Reading a minibinder's interface with a Morchella SET domain protein

The target is a SET domain-containing protein from the fungus Morchella, possibly just one domain of it.

Target sequence: MTTESPFVILDVPNKGQSVFAVRFIPAGTSLFQEPPIITVEDAQATAKIVSLNRAFSQLSAEQKTAYLSLCNSQPASDTALTEVDIAVLGIWKTNTFVLDDQGMINGIFQMSSRLNHSCLGGENAHWEWSEEEKLMRFWTDRDIEAGEEITHCYRPDWRMGTKNRREALMENYGFWCTCKVCESPEED

Starting binder, 66 residues: MSLEELIRRTIQAASLRDPKRLRYYARRLERLAEEAGDDEKLRRNAERGARYATVVAEFYERRQRR

Predicted structure:
Amino acid sequence: MTTESPFVILDVPNKGQSVFAVRFIPAGTSLFQEPPIITVEDAQATAKIVSLNRAFSQLSAEQKTAYLSLCNSQPASDTALTEVDIAVLGIWKTNTFVLDDQGMINGIFQMSSRLNHSCLGGENAHWEWSEEEKLMRFWTDRDIEAGEEITHCYRPDWRMGTKNRREALMENYGFWCTCKVCESPEED
Amino acid sequence: MSLEELIRRTIQAASLRDPKRLRYYARRLERLAEEAGDDEKLRRNAERGARYATVVAEFYERRQRR
């Protein structure tokens, strides 16, 4: 009997770490679940910076290492902040998940951050957050063939055409989207 | 051929469900991993890429024989 994962992580040029199926995965499959590395509950950006720094300082060394291993797409800052503070904030801006409808609860996750983006309609997975359990869960939405990348939509709330969407993705996440939705004809 | 190009071509071969290309890239990635020396990041990603290519090739080889 094998307990091997149905997916593998690869470092992909210009995308960073990416998750790929190595087996057929039926629709409706629970892929994984995980607790956050860190959560911050604050509606104001300025207060989130202070709360983020406090929360980060309280992490274990192992948790800090996991956090600092995540993608950072933000340009280097010329502020008076330390290099660590700049990295923590950049990683936050790149990888945060908005966990509630009002945007007041945000979190950083280790495995969830490894899944790349596909624009809405092209993705094959989604996530759900359980406030009661403090767990993130990812589920497949369709059958996934061996070799396919497992993706979710980073901003299912966005309503914009391909050009504006690609520019927003570049600004917020540091990549030019080449998903099938962006490379198929579509209207704004 | 660099690790980055081999990974990209491996993913393309998987999307084409082409086990012969996948086997070829798996061998290339294994060689790159063996030649990595002290570069643990390169070695690890090359090994993961080779495993991905091998397992996916085996999957489609089995499907094609049925």

The site combines target strand residues, including V8 to V12 and F20, with loop residues such as P13, V22 to F24 and E145 to G147. The binder meets it mainly through helices 1 and 3. All structures and outcomes here are computed, and none has been checked by experiment. Each trial mutates the template, the best binder so far, and is compared with it. Target residues are marked as such; all others are the binder's.

1. Q: In helix 3, N45 hydrogen-bonds to the backbone of target D11, and V55 rests on target V22. What do N45->Q and V55->L do together? A: The pair comes out behind in the prediction, with no reliable pose. Both side chains grow by one carbon, and this trial cannot separate their effects.

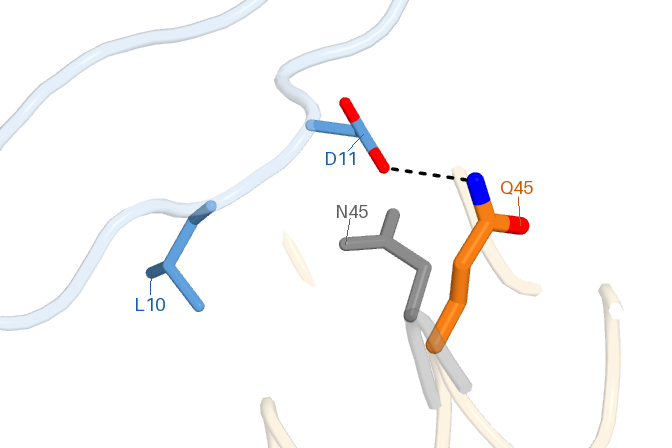
N45->Q near target L10 and D11; close-ups show the old side chain gray, the new one orange and target residues blue. Throughout, dashed lines are the polar contacts of just the one model drawn; a bond that most other predictions lack is treated as absent in the text.

2. Q: I11 in helix 1 lies against target V12 and F20, and F59 in helix 3 against target F24 and A146. How do I11->M and F59->Y fare? A: This variant is less likely to bind, by the model, and its placement is uncertain. Either flexible methionine or the added hydroxyl could disturb a nonpolar contact.

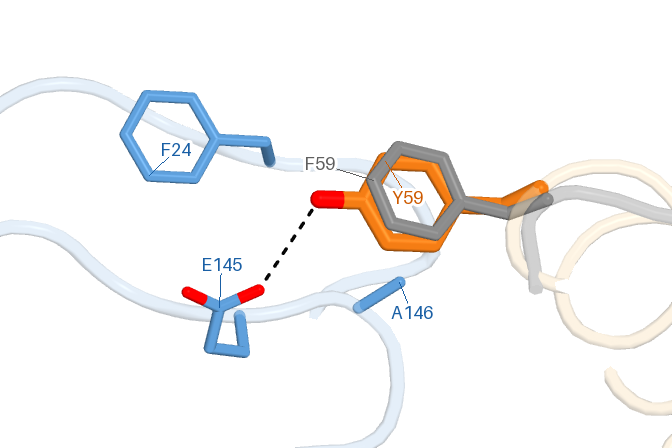
F59->Y beside target F24, E145 and A146.

3. Q: What about N45->Q alone, at the contact with target D11? A: It is predicted to be damaging, and no dependable pose emerges. The amide remains but reaches farther, which may fit poorly in these surroundings.

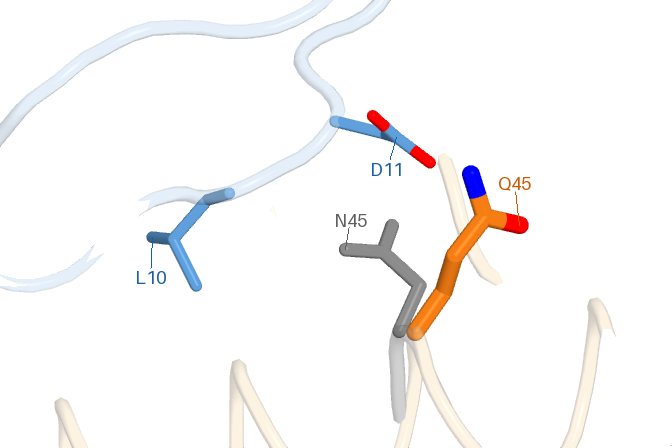
N45->Q overlaid on the template's pose, with target L10 and D11.

4. Q: What if I11->F and N45->F put rings where the binder touches target V12, F20 and D11? A: The variant falls far behind in the prediction, without a credible pose. Either ring might crowd the interface, and phenylalanine's side chain cannot hydrogen-bond as N45 does.

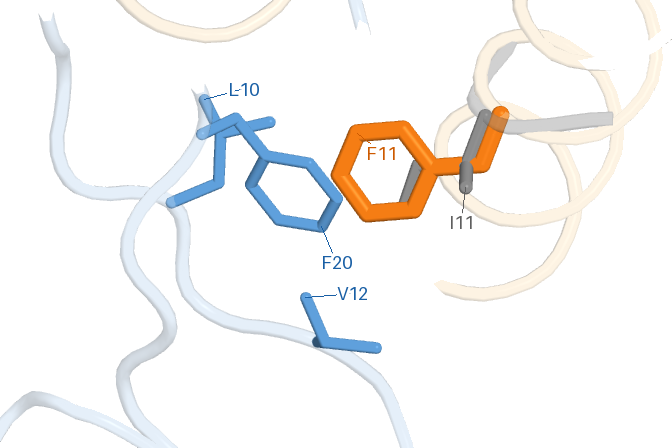
I11->F overlaid on the template's pose, with target L10, V12 and F20.

5. Q: How does V55->L do by itself against target V22? A: The binder is much more likely to bind, by the model, and becomes the template. L55 still meets target V22, and I7 gains contact with target L10, although N45 loses its backbone hydrogen bond. Leucine's longer reach probably fills the nonpolar space better, and it also suits a helix better than valine. This points to N45->Q as the liability in trial 1.

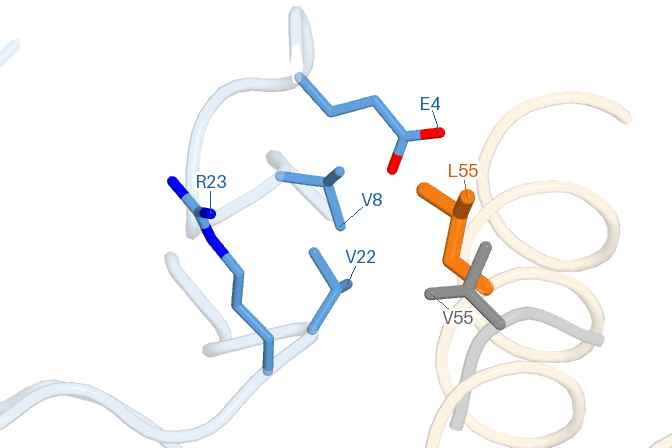
V55->L among target E4, V8, V22 and R23.

6. Q: L55 now covers target V22. What follows from L55->A? A: The mutation is predicted to be highly damaging, leaving no trustworthy pose. Alanine favors helices too, so leucine's advantage seems to depend on its nonpolar bulk.

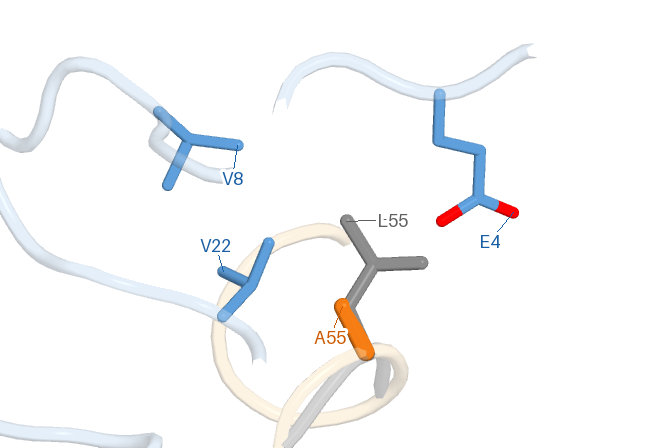
L55->A overlaid on the template's pose, with target E4, V8 and V22.

7. Q: Y52 in helix 3 touches target V8, L10, F20 and G147, and hydrogen-bonds to that glycine's backbone. What does Y52->I do? A: It comes out far behind in the prediction, with no settled placement. Isoleucine is hydrophobic but probably cannot span this patch, and it has no hydroxyl to offer.

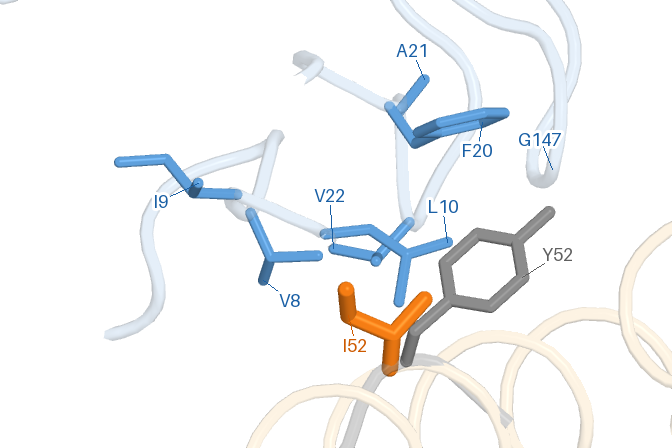
Y52->I overlaid on the template's pose, with target V8 to L10, F20 to V22 and G147.

8. Q: I7 in helix 1 contacts target L10 and P13, while F59 contacts target R23, F24 and A146. How do I7->S and F59->A fare? A: The variant is less likely to bind, by the model. S7 keeps only target P13, A59 just grazes target V22 and A146, and R17 stops packing against target E145. Reduced nonpolar coverage is a plausible cause, though neither mutation is isolated.

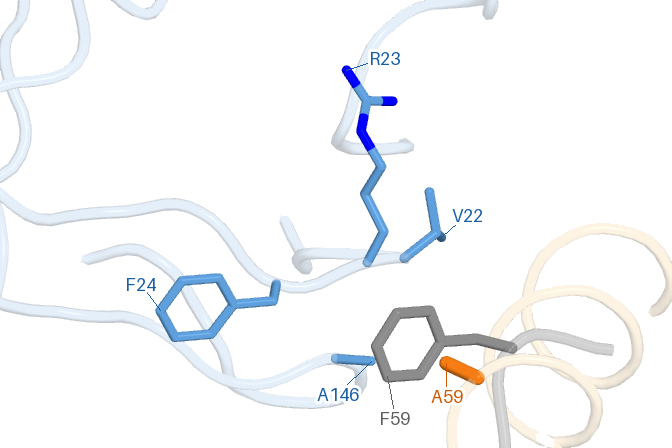
F59->A near target V22, R23, F24 and A146.

9. Q: R44 in helix 3 forms a salt bridge with target D11. What is the effect of R44->S? A: It is predicted to be tolerated, about level with the template, which stays. S44 makes no lasting target contact and I7 loses target L10, but N45 and R48 gain hydrogen bonds to the backbones of target D11 and I9, respectively. These may offset the missing bridge.

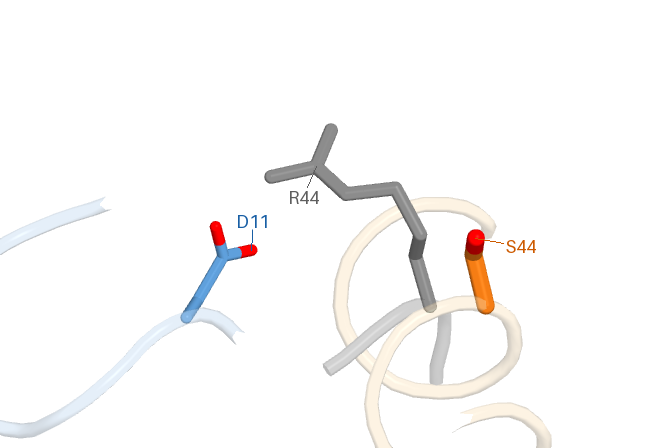
R44->S beside target D11.

10. Q: Y60 in helix 3 leans on target A146 and hydrogen-bonds to its backbone. What happens with Y60->F? A: The binder becomes far less likely to bind, by the model, and has no reliable pose. Only the hydroxyl is removed, so its hydrogen bond probably helps anchor this end of the helix.

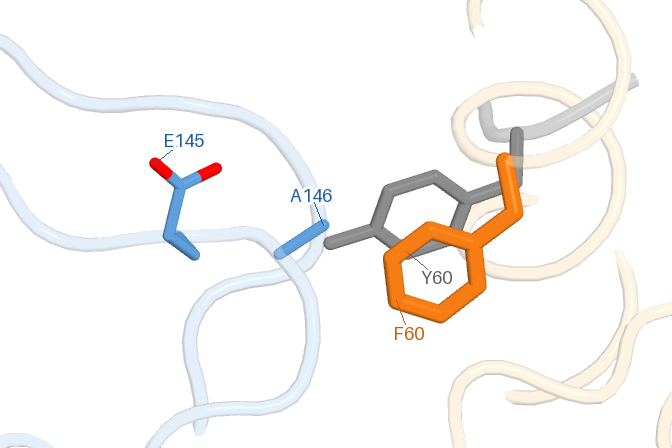
Y60->F beside target E145 and A146.

11. Q: R51 in helix 3 only brushes target V8. How does R51->Q turn out? A: It is predicted to be very damaging. Q51 grazes target E4 and the binder shifts, losing the contacts of I7 with target P13, R17 with target E145 and V56 with target V22. Arginine's faint contact does not explain so large an effect.

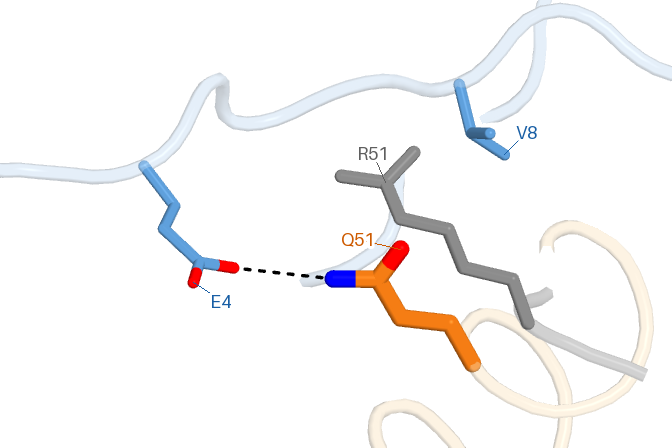
R51->Q near target E4 and V8.

12. Q: A14 in helix 1 lightly touches target A146 and G147, and loop residue R17 forms a salt bridge with target E145. What do A14->H and R17->K do? A: They land far behind in the prediction, with the pose unresolved. Histidine may crowd the target loop, or lysine may replace arginine's broad charged group poorly; the trial cannot say which.

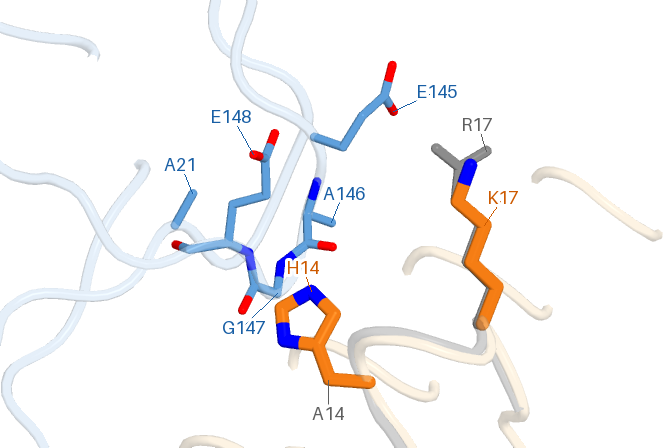
A14->H and R17->K overlaid on the template's pose, with target A21 and E145 to E148.

13. Q: Y52 and Y60 hydrogen-bond to the backbones of target G147 and A146, respectively. What comes of Y52->S with Y60->F? A: The combination is predicted to be severely damaging and gives no convincing pose. Y60->F does that alone, so serine's share cannot be read here.

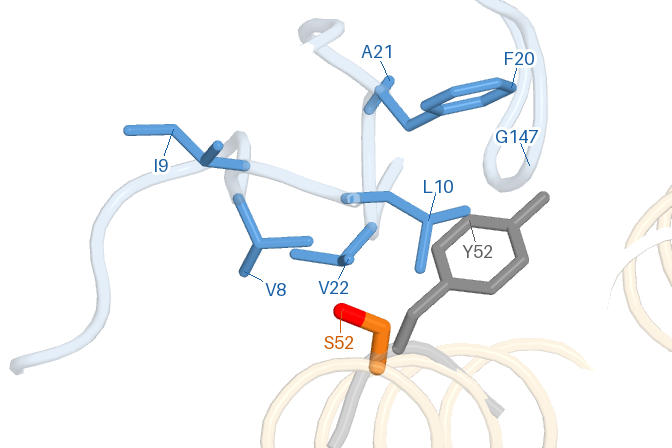
Y52->S overlaid on the template's pose, with target V8 to L10, F20 to V22 and G147.

14. Q: N45 sits against acidic target D11. How does N45->K fare? A: This binder is much less likely to bind, by the model, and cannot be placed with confidence. Opposite charge is evidently not enough, perhaps because lysine is too long for the spot.

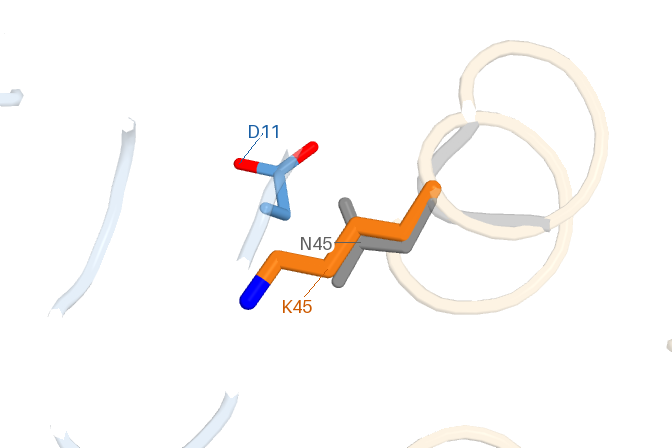
N45->K overlaid on the template's pose, with target D11.

15. Q: F59 lies on target R23, F24 and A146. What does F59->Y do alone? A: It is predicted to be tolerated, with no real gain, so the template stays. Y59 keeps target R23 and A146 but not F24, and R63 loses its salt bridge with target E145. The retained ring probably supplies enough packing. This casts suspicion on I11->M in trial 2, although that template was different.

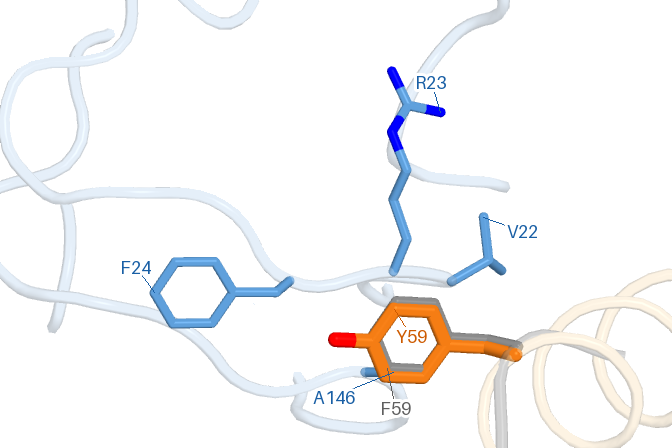
F59->Y among target V22, R23, F24 and A146.

16. Q: What does Y52->S do alone, where tyrosine spans target V8, L10, F20 and G147? A: It finishes far behind in the prediction, with no dependable pose. Serine has a hydroxyl but little reach. Taken with isoleucine's result, this suggests that neither a short polar nor an aliphatic side chain replaces tyrosine.

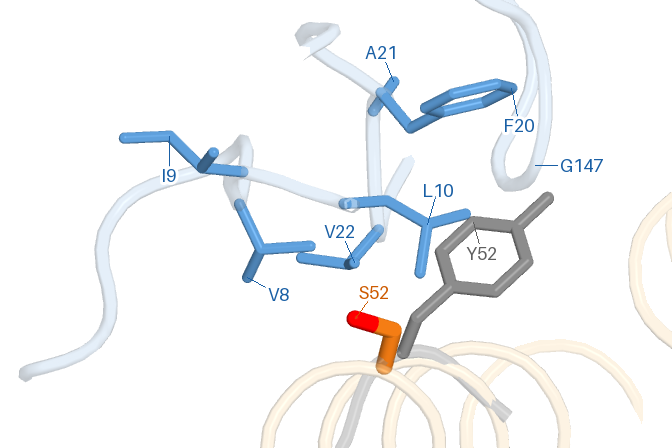
Y52->S overlaid on the template's pose, with target V8 to L10, F20 to V22 and G147.

17. Q: V56 in helix 3 nestles against target V22, A146 and G147. What is the result of V56->W? A: The mutation is predicted to be strongly damaging, and the pose is left in doubt. Tryptophan is probably too large for a position so close to the target's backbone.

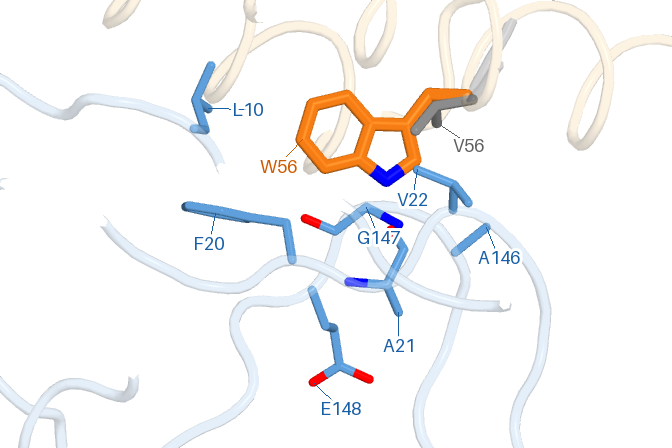
V56->W overlaid on the template's pose, with target L10, F20 to V22 and A146 to E148.

18. Q: N45 contacts target D11, and R51 skims target V8. How do N45->Q and R51->N fare together? A: The pair comes out ahead in the prediction and becomes the template. Q45 still touches target D11 and N51 only skims target V8, so the contacts offer little explanation. This variant differs from that of trial 1 only by R51->N, which therefore helps when Q45 and L55 are present. Whether it would help with N45 is untested.

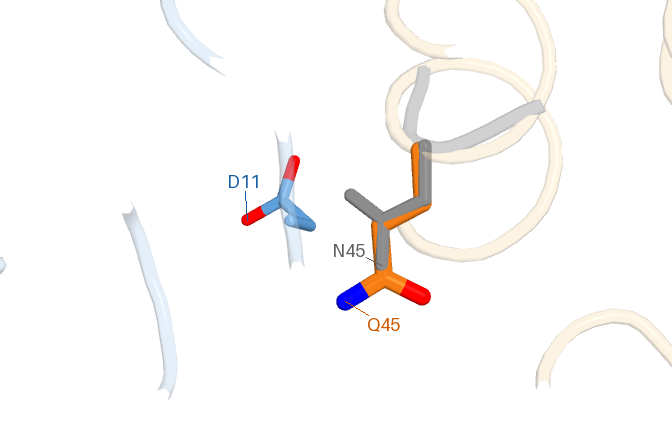
N45->Q beside target D11.

The best design overall carries N45->Q, R51->N and V55->L. It has a confidently modelled interface and is far more likely to bind than the start, by the model.

Final binder: MSLEELIRRTIQAASLRDPKRLRYYARRLERLAEEAGDDEKLRRQAERGANYATLVAEFYERRQRR

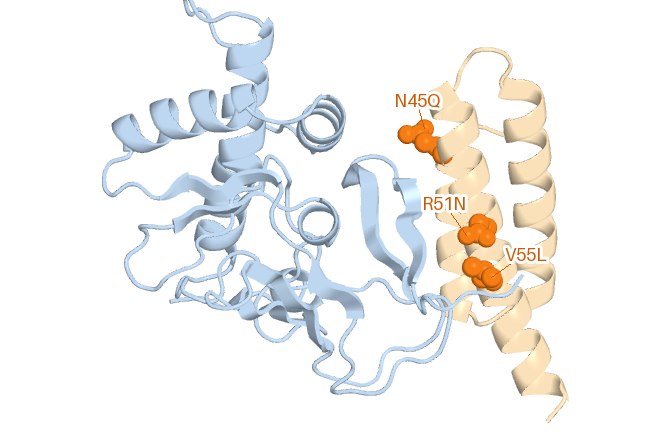
The final complex, with the target pale blue, the binder pale orange and side chains that differ from the start as orange spheres.

For this target, the predictions favor a helix 3 that combines fitted nonpolar packing with hydrogen bonds to the target's backbone. They favor tyrosine at 52, covering target V8, L10 and F20 and bonding to target G147, and tyrosine at 60, bonding to target A146. Around target V22 they prefer leucine at 55 and compact valine at 56, while 59 accepts phenylalanine or tyrosine. I7, I11, A14 and R17 seem worth keeping, though they are only mutated in pairs. In the final model, R17 and R63 pair with target E145 and R48 with target D11, whereas R44 appears dispensable.

The predictions disfavor shrinking 52 or 55, removing the hydroxyl at 60, and placing tryptophan at 56, lysine at 45 or glutamine at 51. Glutamine at 45 is favored only in the company of N51 and L55, so these positions are best judged together.